# Substitutions in a nanobody against a Bowmanella histidine kinase

Target, a Bowmanella histidine kinase or possibly one domain of it: MHSHQGPIHQLVHDARRPLNNISMQAEMLKLLAKKGADESQLIDAADKIVRYCKECSHILEAVSEQAEADGTGHPHNRAE

Starting nanobody: QVQLQESGGGLVQAGGSLRLSCAGSGRNSRIINAAWFRQAPGKEREFVSSIDWSGGLTVYRDSVKGRFTIARDNAANAVYLQMNSLKPEDTAVYYCAAEFSPDGDVYWGQGTQVTVSS

Predicted structure:
């Protein structure tokens, strides 16, 4: 399998960061729940997970836009 | 800017010990909650241990309980993973992750290789 999609490859790599952050916050949520932390701490951890999910969604939009640009052949400032 | 710097990995025989360190640096770089993850070749990254800001709450994956100890030194702005009774199945790249004050943003280290030979 040959990969010559540098910009899409970079965007996919960038998406790993919010996914890893979700994993970290989910493990913190489990720690807090296991130790009987109060409701506000649990909600805060969950809110951070939602924030990272939105970041991931934004990167996926950028992947879709890049795929459209590559597929249409439109020169998006390639002379730069 | 906030950075995490990992150290302490290496090659060790089964039954041996290693101590991993993870130090935070940069402006406004106080580590709040932290965790260690690991990733073996061809496998997904997996949770190892976590510690809260106070050091009073810790969690371990079942397979490392009793062998690994997570600790923190807030004066050094660092988190540690003491790994005893190492087994070949502990071989992986170990990653430190931490939330940083004041925003609670998560940062990850570059990873440090731990190789346990039989």
């Amino acid at each position: 399998m040959h990969s010559h999609q540098g910009p899409i490859h970079q965007l996919v790599h960038d998406a790993r960061r919010p996914l890893n952050n979700i994993s970290m916050q989910a493990e913190m949520l489990k720690l807090l729940a296991k130790k009987g932390a109060d409701e506000s701490q649990l909600i805060d951890a969950a809110d951070k997970i939602v924030r990272y999910c939105k970041e991931c969604s934004h990167i996926l939009e950028a992947v879709s836009e890049q795929a459209e640009a590559d597929g249409t052949g439109h020169p998006h400032n390639r002379a730069e | 800017q906030v950075q995490l710097q990992e150290s302490g990995g290496g090659l060790v025989q089964a039954g041996g010990s290693l101590r991993l360190s993870c130090a935070g640096s940069g402006r406004n770089s106080r580590i709040i909650n932290a965790a260690w993850f690991r990733q073996a070749p061809g496998k997904e990254r997996e949770f190892v241990s976590s510690i809260d800001w106070s050091g009073g709450l810790t969690v371990y994956r079942d397979s490392v309980k009793g062998r690994f100890t997570i600790a923190r030194d807030n004066a050094a702005n660092a988190v540690y993973l003491q790994m005893n009774s190492l087994k070949p199945e502990d071989t992986a790249v170990y990653y430190c992750a931490a939330e940083f004050s004041p925003d609670g943003d998560v940062y990850w280290g570059q990873g440090t290789q731990v190789t346990v030979s039989s």

The site is helical. The target's Met24, Met28 and Leu31 form a hydrophobic strip, bordered by polar residues including Asn20, Asn21, Gln25, Glu27, Lys35 and Lys48. The nanobody meets it with all three CDR loops and the framework residues Phe37, Phe47 and Trp108. Numbering is sequential along each chain and follows no antibody scheme.

Every structure and binding outcome here is a computed prediction, not a measurement. All substitutions are in the binder, and each mutant is compared with the parent sequence, the best design up to that point.

## Leucine 57 to alanine, threonine 58 to tryptophan

In CDR2, Leu57 rests against the target's Leu31 and Lys35, while Thr58 only grazes Leu31. Honestly, this mutant looks like an improvement in predicted binding, and it becomes the parent sequence. Ala57 keeps the Lys35 contact, and the backbone of Trp58 hydrogen-bonds to the target's Lys34. The loop may sit more comfortably, but neither substitution can be credited alone.

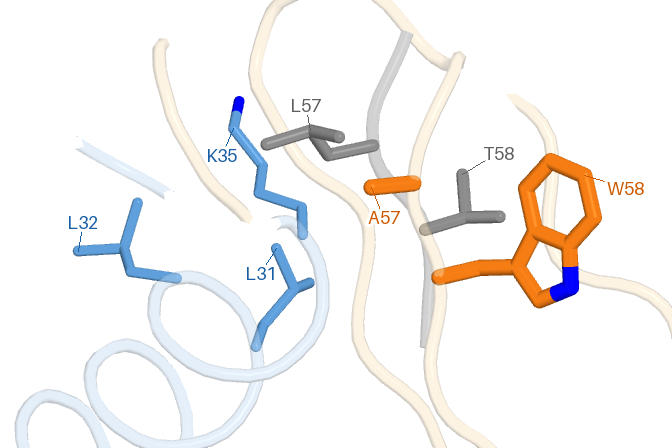
Leucine 57 to alanine and threonine 58 to tryptophan near the target's Leu31, Leu32 and Lys35, with old side chains gray, new ones orange and target residues blue. In every panel, a dashed line is a polar contact in that particular model; some don't hold up in repeat predictions, and the text doesn't count them.

## Serine 50 to leucine, valine 106 to glutamate

Ser50 in CDR2 brushes the target's Met28 and Leu31, and Val106 in CDR3 lies against Asn21, Met24 and Gln25. Consequence of the pair: essentially preserved predicted binding, so the parent stays. Leu50 packs against the target's Glu27, Met28 and Leu31, while Glu106 adds contact with its Tyr52 and a hydrogen bond to Gln25. The binder's Phe37, Val59 and Ala97 lose some packing, which may cancel the gains.

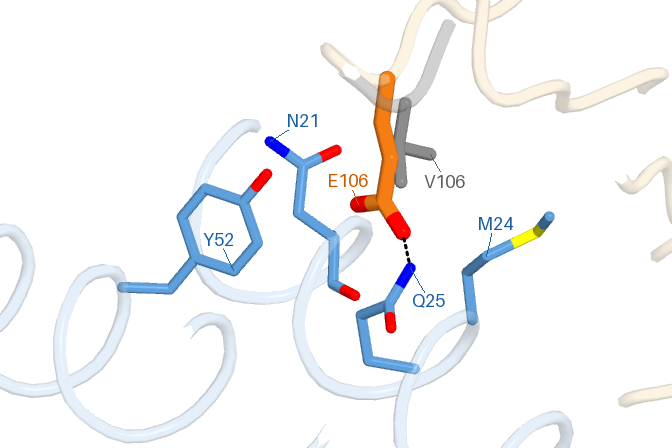
Valine 106 to glutamate, with the target's Asn21, Met24, Gln25 and Tyr52.

## Serine 50 to methionine, tryptophan 58 to threonine

Ser50 sits at the edge of the hydrophobic strip, and Trp58 makes the backbone bond to the target's Lys34. Once both substitutions are introduced, the modelled interaction persists about unaltered, and the parent is kept. Met50 spreads over the target's Met24, Glu27, Met28 and Leu31, but Thr58 makes no lasting contact and Ala57 leaves Lys35. This looks like a trade between the two regions.

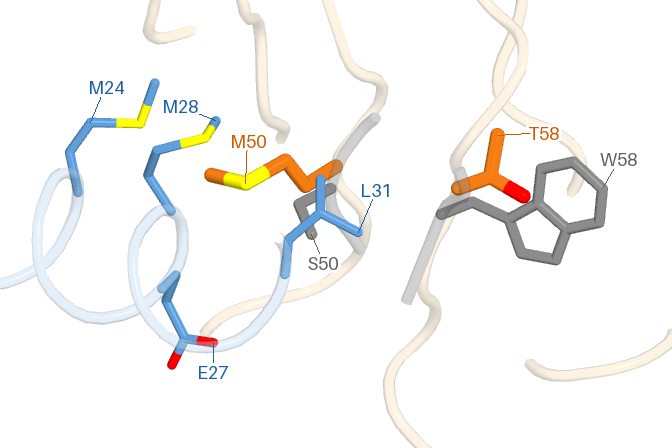
Serine 50 to methionine and tryptophan 58 to threonine, with the target's Met24, Glu27, Met28 and Leu31.

## Aspartate 52 to glycine

Asp52 in CDR2 forms a salt bridge with the target's Lys35. Honestly, the glycine mutant looks like a long step backward in the prediction and is dropped. Gly52 merely skims the target's Leu31. Losing the charge pair is the likely cause, perhaps compounded by a more flexible loop.

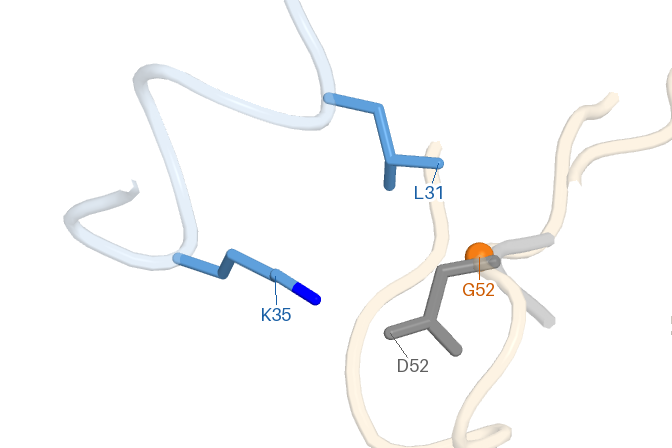
Aspartate 52 to glycine, with the target's Leu31 and Lys35.

## Serine 50 to tyrosine

The small Ser50 hardly reaches the target's Met28 and Leu31. Consequence of tyrosine here: greatly weakened predicted binding, and the parent stands. The mutant cannot be placed reliably on the target. A space that accepts leucine or methionine may be too tight for a rigid aromatic ring.

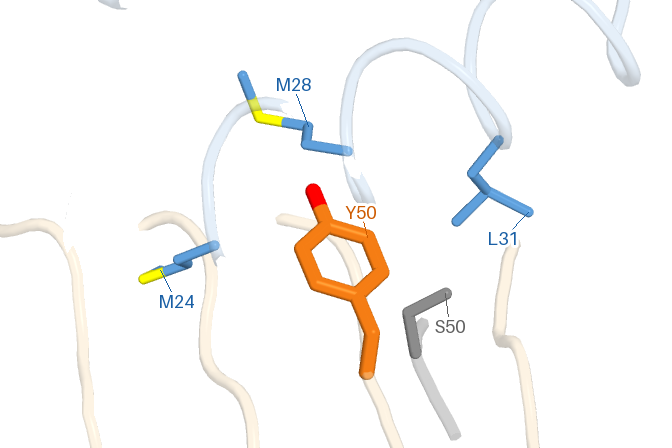
Serine 50 to tyrosine, with the target's Met24, Met28 and Leu31.

## Aspartate 52 to tyrosine

This substitution replaces the binder's salt-bridge partner for the target's Lys35. Once tyrosine is introduced, the predicted interaction weakens, so Asp52 stays. The ring packs against the target's Met28, Leu31, Leu32 and Lys35 and hydrogen-bonds to Gln41. That may explain why it fares better than glycine, yet the broader contact apparently cannot replace the charge.

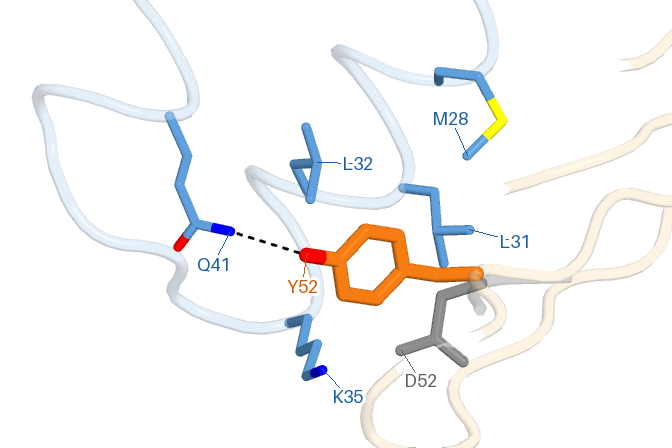
Aspartate 52 to tyrosine, with the target's Met28, Leu31, Leu32, Lys35 and Gln41.

## Alanine 98 to histidine

Ala98, at the base of CDR3, has only a glancing contact with the target's Met24. Honestly, the histidine mutant looks like a major setback for predicted binding and is discarded. No dependable complex emerges. This position usually faces into the nanobody, so a ring could disturb the footing of the loop.

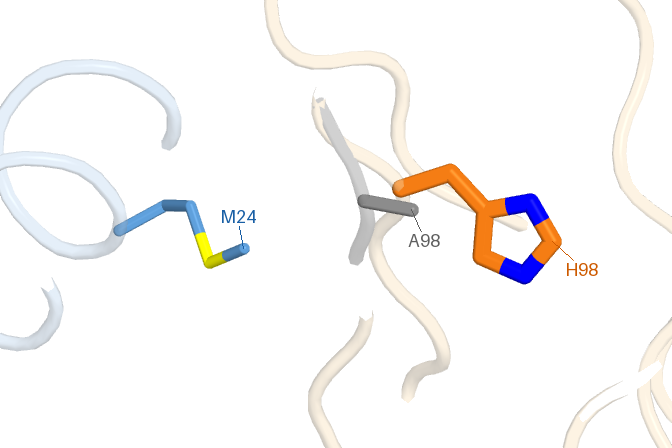
Alanine 98 to histidine, with the target's Met24.

## Alanine 57 to tyrosine

Ala57 in CDR2 leans on the target's Lys35. Consequence of tyrosine: roughly preserved binding in the model, with alanine retained. Tyr57 touches the same lysine, while the binder's Asp52 gains packing on Leu31 and its Glu99 on Met28. The position probably has open space beside it, where bulk neither costs nor earns much.

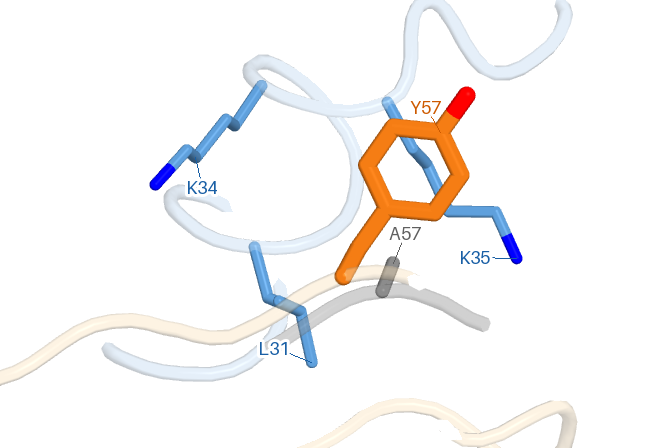
Alanine 57 to tyrosine, with the target's Leu31, Lys34 and Lys35.

## Alanine 98 to methionine

Ala98 scarcely meets the target's Met24. Once methionine is introduced, the computed interaction weakens sharply, and the parent is kept. The placement of the binder is again uncertain. Since a flexible hydrophobic chain does as poorly as a polar ring, size is the likeliest problem.

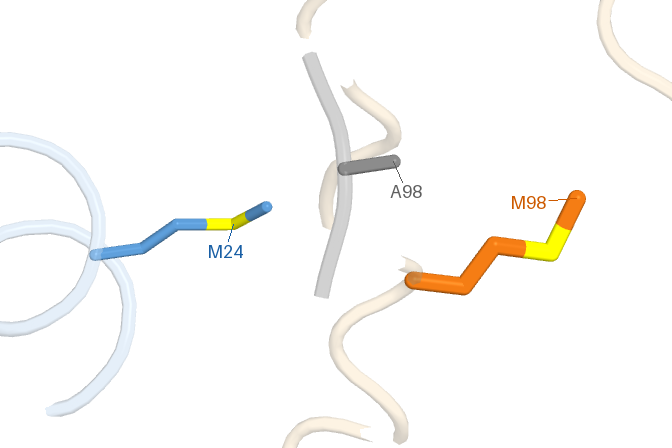
Alanine 98 to methionine, with the target's Met24.

## Asparagine 33 to aspartate

Asn33 in CDR1 packs against the target's Met28. Honestly, the aspartate mutant looks like a large step backward in predicted binding and is set aside. Asp33 still touches Met28, though the binder's Ala35 loses its packing on Met24. The shape hardly changes, so the cost probably comes from burying a charge against the hydrophobic strip.

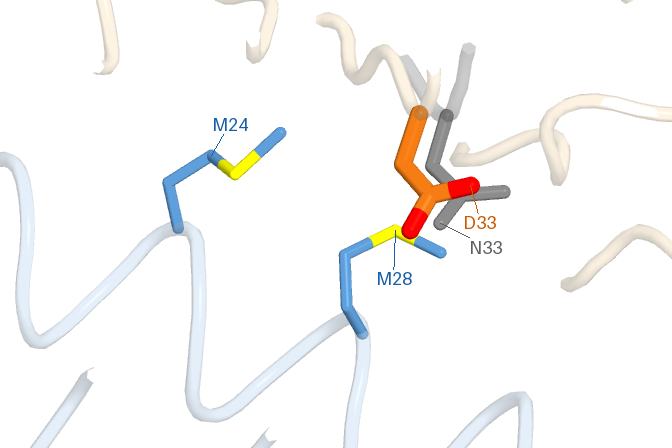
Asparagine 33 to aspartate, with the target's Met24 and Met28.

## Alanine 34 to leucine, alanine 35 to leucine

In CDR1, Ala34 grazes the target's Met24 and Met28, and Ala35 rests on Met24. Consequence of the two leucines: weakened predicted binding, so neither is kept. Leu34 finds no stable partner, while Leu35 covers the target's Met24, Glu27 and Met28. In CDR3, Ala97 loses Met24, Glu99 its hydrogen bond to Gln25, and Val106 its packing on Asn21. Either leucine, or both, may be nudging that loop aside.

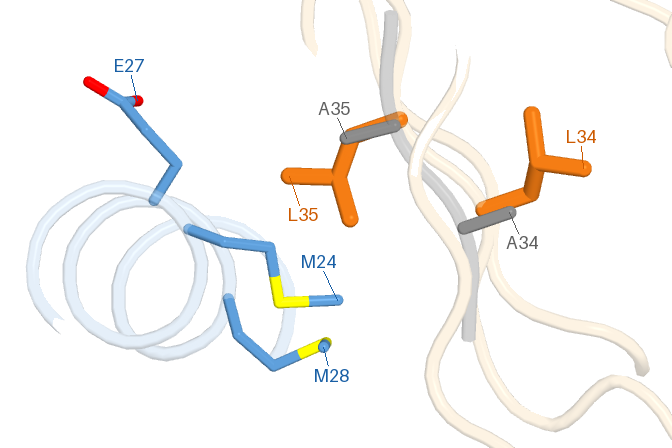
Alanines 34 and 35 to leucine, with the target's Met24, Glu27 and Met28.

## Alanine 34 to arginine

Ala34 makes only slight contact with the target's Met24 and Met28. Once arginine is introduced, the predicted interaction weakens greatly, and the parent stands. The model settles on no convincing arrangement. Position 34 typically points into the nanobody core, a poor place for a long, charged side chain.

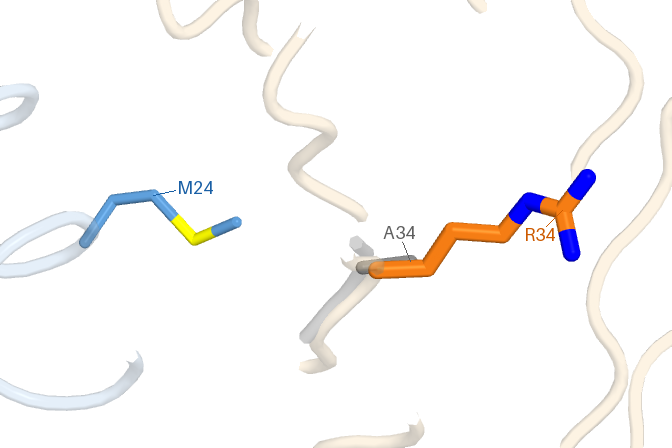
Alanine 34 to arginine, laid onto the parent's pose, with the target's Met24.

## Serine 50 to asparagine, aspartate 105 to threonine

Ser50 skims the target's Met28 and Leu31, and Asp105 in CDR3 skims the target's Tyr52. Honestly, this mutant looks like a severe loss in the prediction and is not carried forward. Without a trustworthy model of the complex, contacts offer no explanation. A larger polar group beside the strip or the loss of an acid could be responsible.

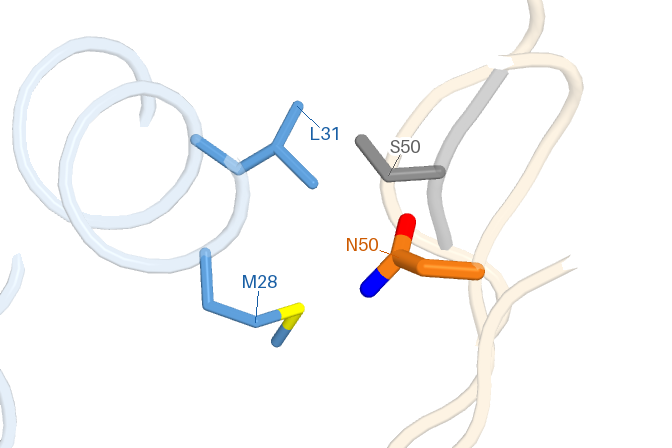
Serine 50 to asparagine, with the target's Met28 and Leu31.

## Aspartate 52 to glycine, glycine 104 to aspartate

Asp52 pairs with the target's Lys35, and Gly104 in CDR3 lightly touches Gln25 and Lys48. Consequence of both substitutions: weakened modelled binding, leaving the parent in place. Gly52 gives up the salt bridge, and Asp104 packs against the target's Lys48. The decline is milder than with Gly52 alone, suggesting that an acid at 104 recovers some ground.

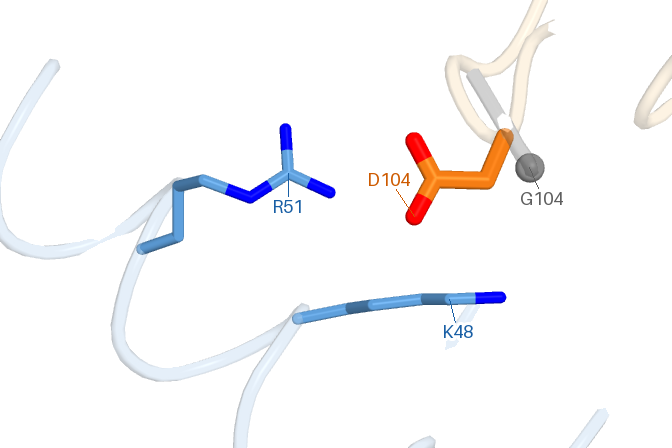
Glycine 104 to aspartate, with the target's Lys48 and Arg51.

## Glycine 104 to glutamate

Gly104 offers no side chain to the target's nearby Gln25 and Lys48. Once glutamate is introduced, the predicted interaction strengthens, and this mutant becomes the parent sequence. Glu104 makes a backbone hydrogen bond to Lys48, while the binder's Asp52 gains packing on Leu31 and its Trp108 on Met24. A negative charge near the lysine plausibly helps, as may a less flexible loop.

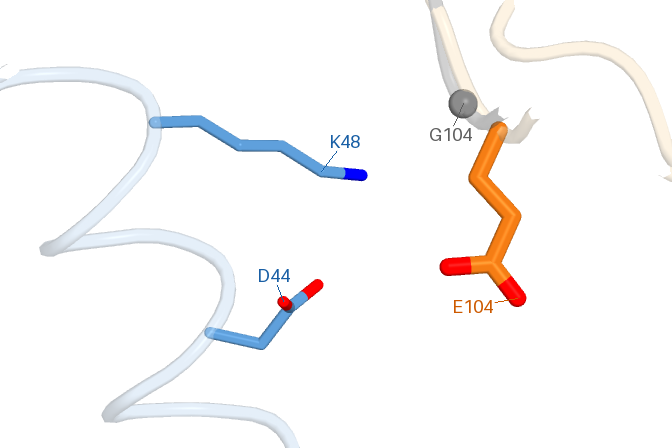
Glycine 104 to glutamate, with the target's Asp44 and Lys48.

## Isoleucine 51 to threonine

Ile51 in CDR2 only brushes the target's Leu31. Honestly, the threonine mutant looks like a wash in predicted binding, and isoleucine stays. Thr51 is just as peripheral, and the binder's Asp52 loses its packing on Leu31. This side chain seems to contribute little directly to the interface.

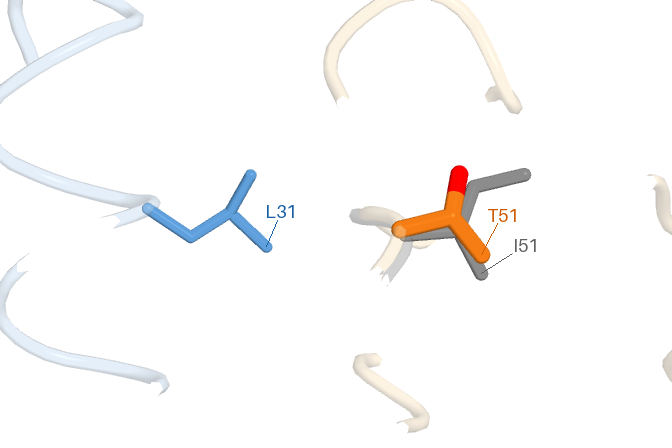
Isoleucine 51 to threonine, with the target's Leu31.

## Alanine 35 to valine

Ala35 in CDR1 sits against the target's Met24. Consequence of valine: strengthened predicted binding, and the substitution is kept. Val35 reaches the target's Met24, Glu27 and Met28. The binder's Arg45 now hydrogen-bonds to Asn20, Asp105 forms a salt bridge with Arg17, and Ala57 packs on Leu31. Some contacts go, including the backbone bond from Glu104, though its side chain pairs with Lys48. Valine probably fills the space without the crowding suspected in the double leucine mutant.

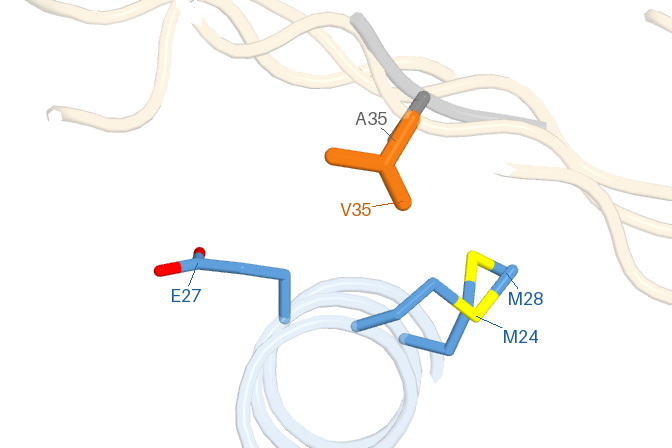
Alanine 35 to valine, with the target's Met24, Glu27 and Met28.

## The resulting design and what the target asks for

The best design carries alanine 35 to valine, leucine 57 to alanine, threonine 58 to tryptophan and glycine 104 to glutamate. It is predicted to bind far better than the starting nanobody, with a confidently modelled interface.

Final sequence: QVQLQESGGGLVQAGGSLRLSCAGSGRNSRIINAVWFRQAPGKEREFVSSIDWSGGAWVYRDSVKGRFTIARDNAANAVYLQMNSLKPEDTAVYYCAAEFSPDEDVYWGQGTQVTVSS

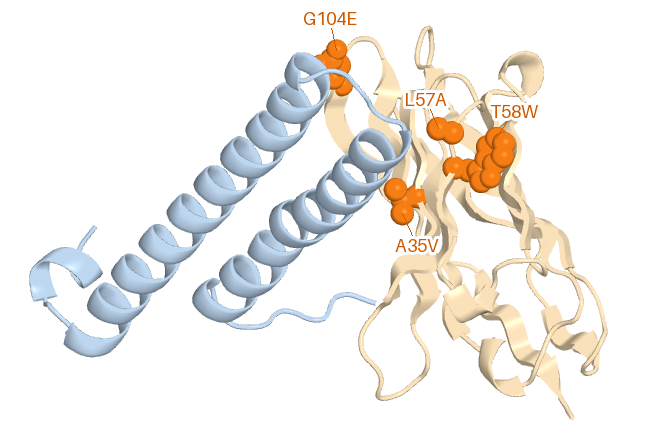
The whole final complex, with the target pale blue, the binder pale orange and the side chains that differ from the start as orange spheres.

The predictions favor compact, uncharged coverage of the target's Met24, Met28 and Leu31. The binder supplies it through Asn33, Val35, Phe37, Ala57, Val59, Ala97 and Val106, with Phe47 against the target's Glu27 and Trp108 at Asn20 and Asn21.

Around that center, they favor acids facing the target's basic residues: Asp52 for Lys35, Glu99 and Glu104 for Lys48, and Asp105 for Arg17. The evidence is most direct for positions 52 and 104.

Binder positions 51 and 57 appear tolerant, and 50 accepts leucine or methionine in double mutants without a net gain. The predictions argue against bulk at 34 or 98, tyrosine at 50, a negative charge at 33, and giving up Asp52, even for a side chain that touches more of the target.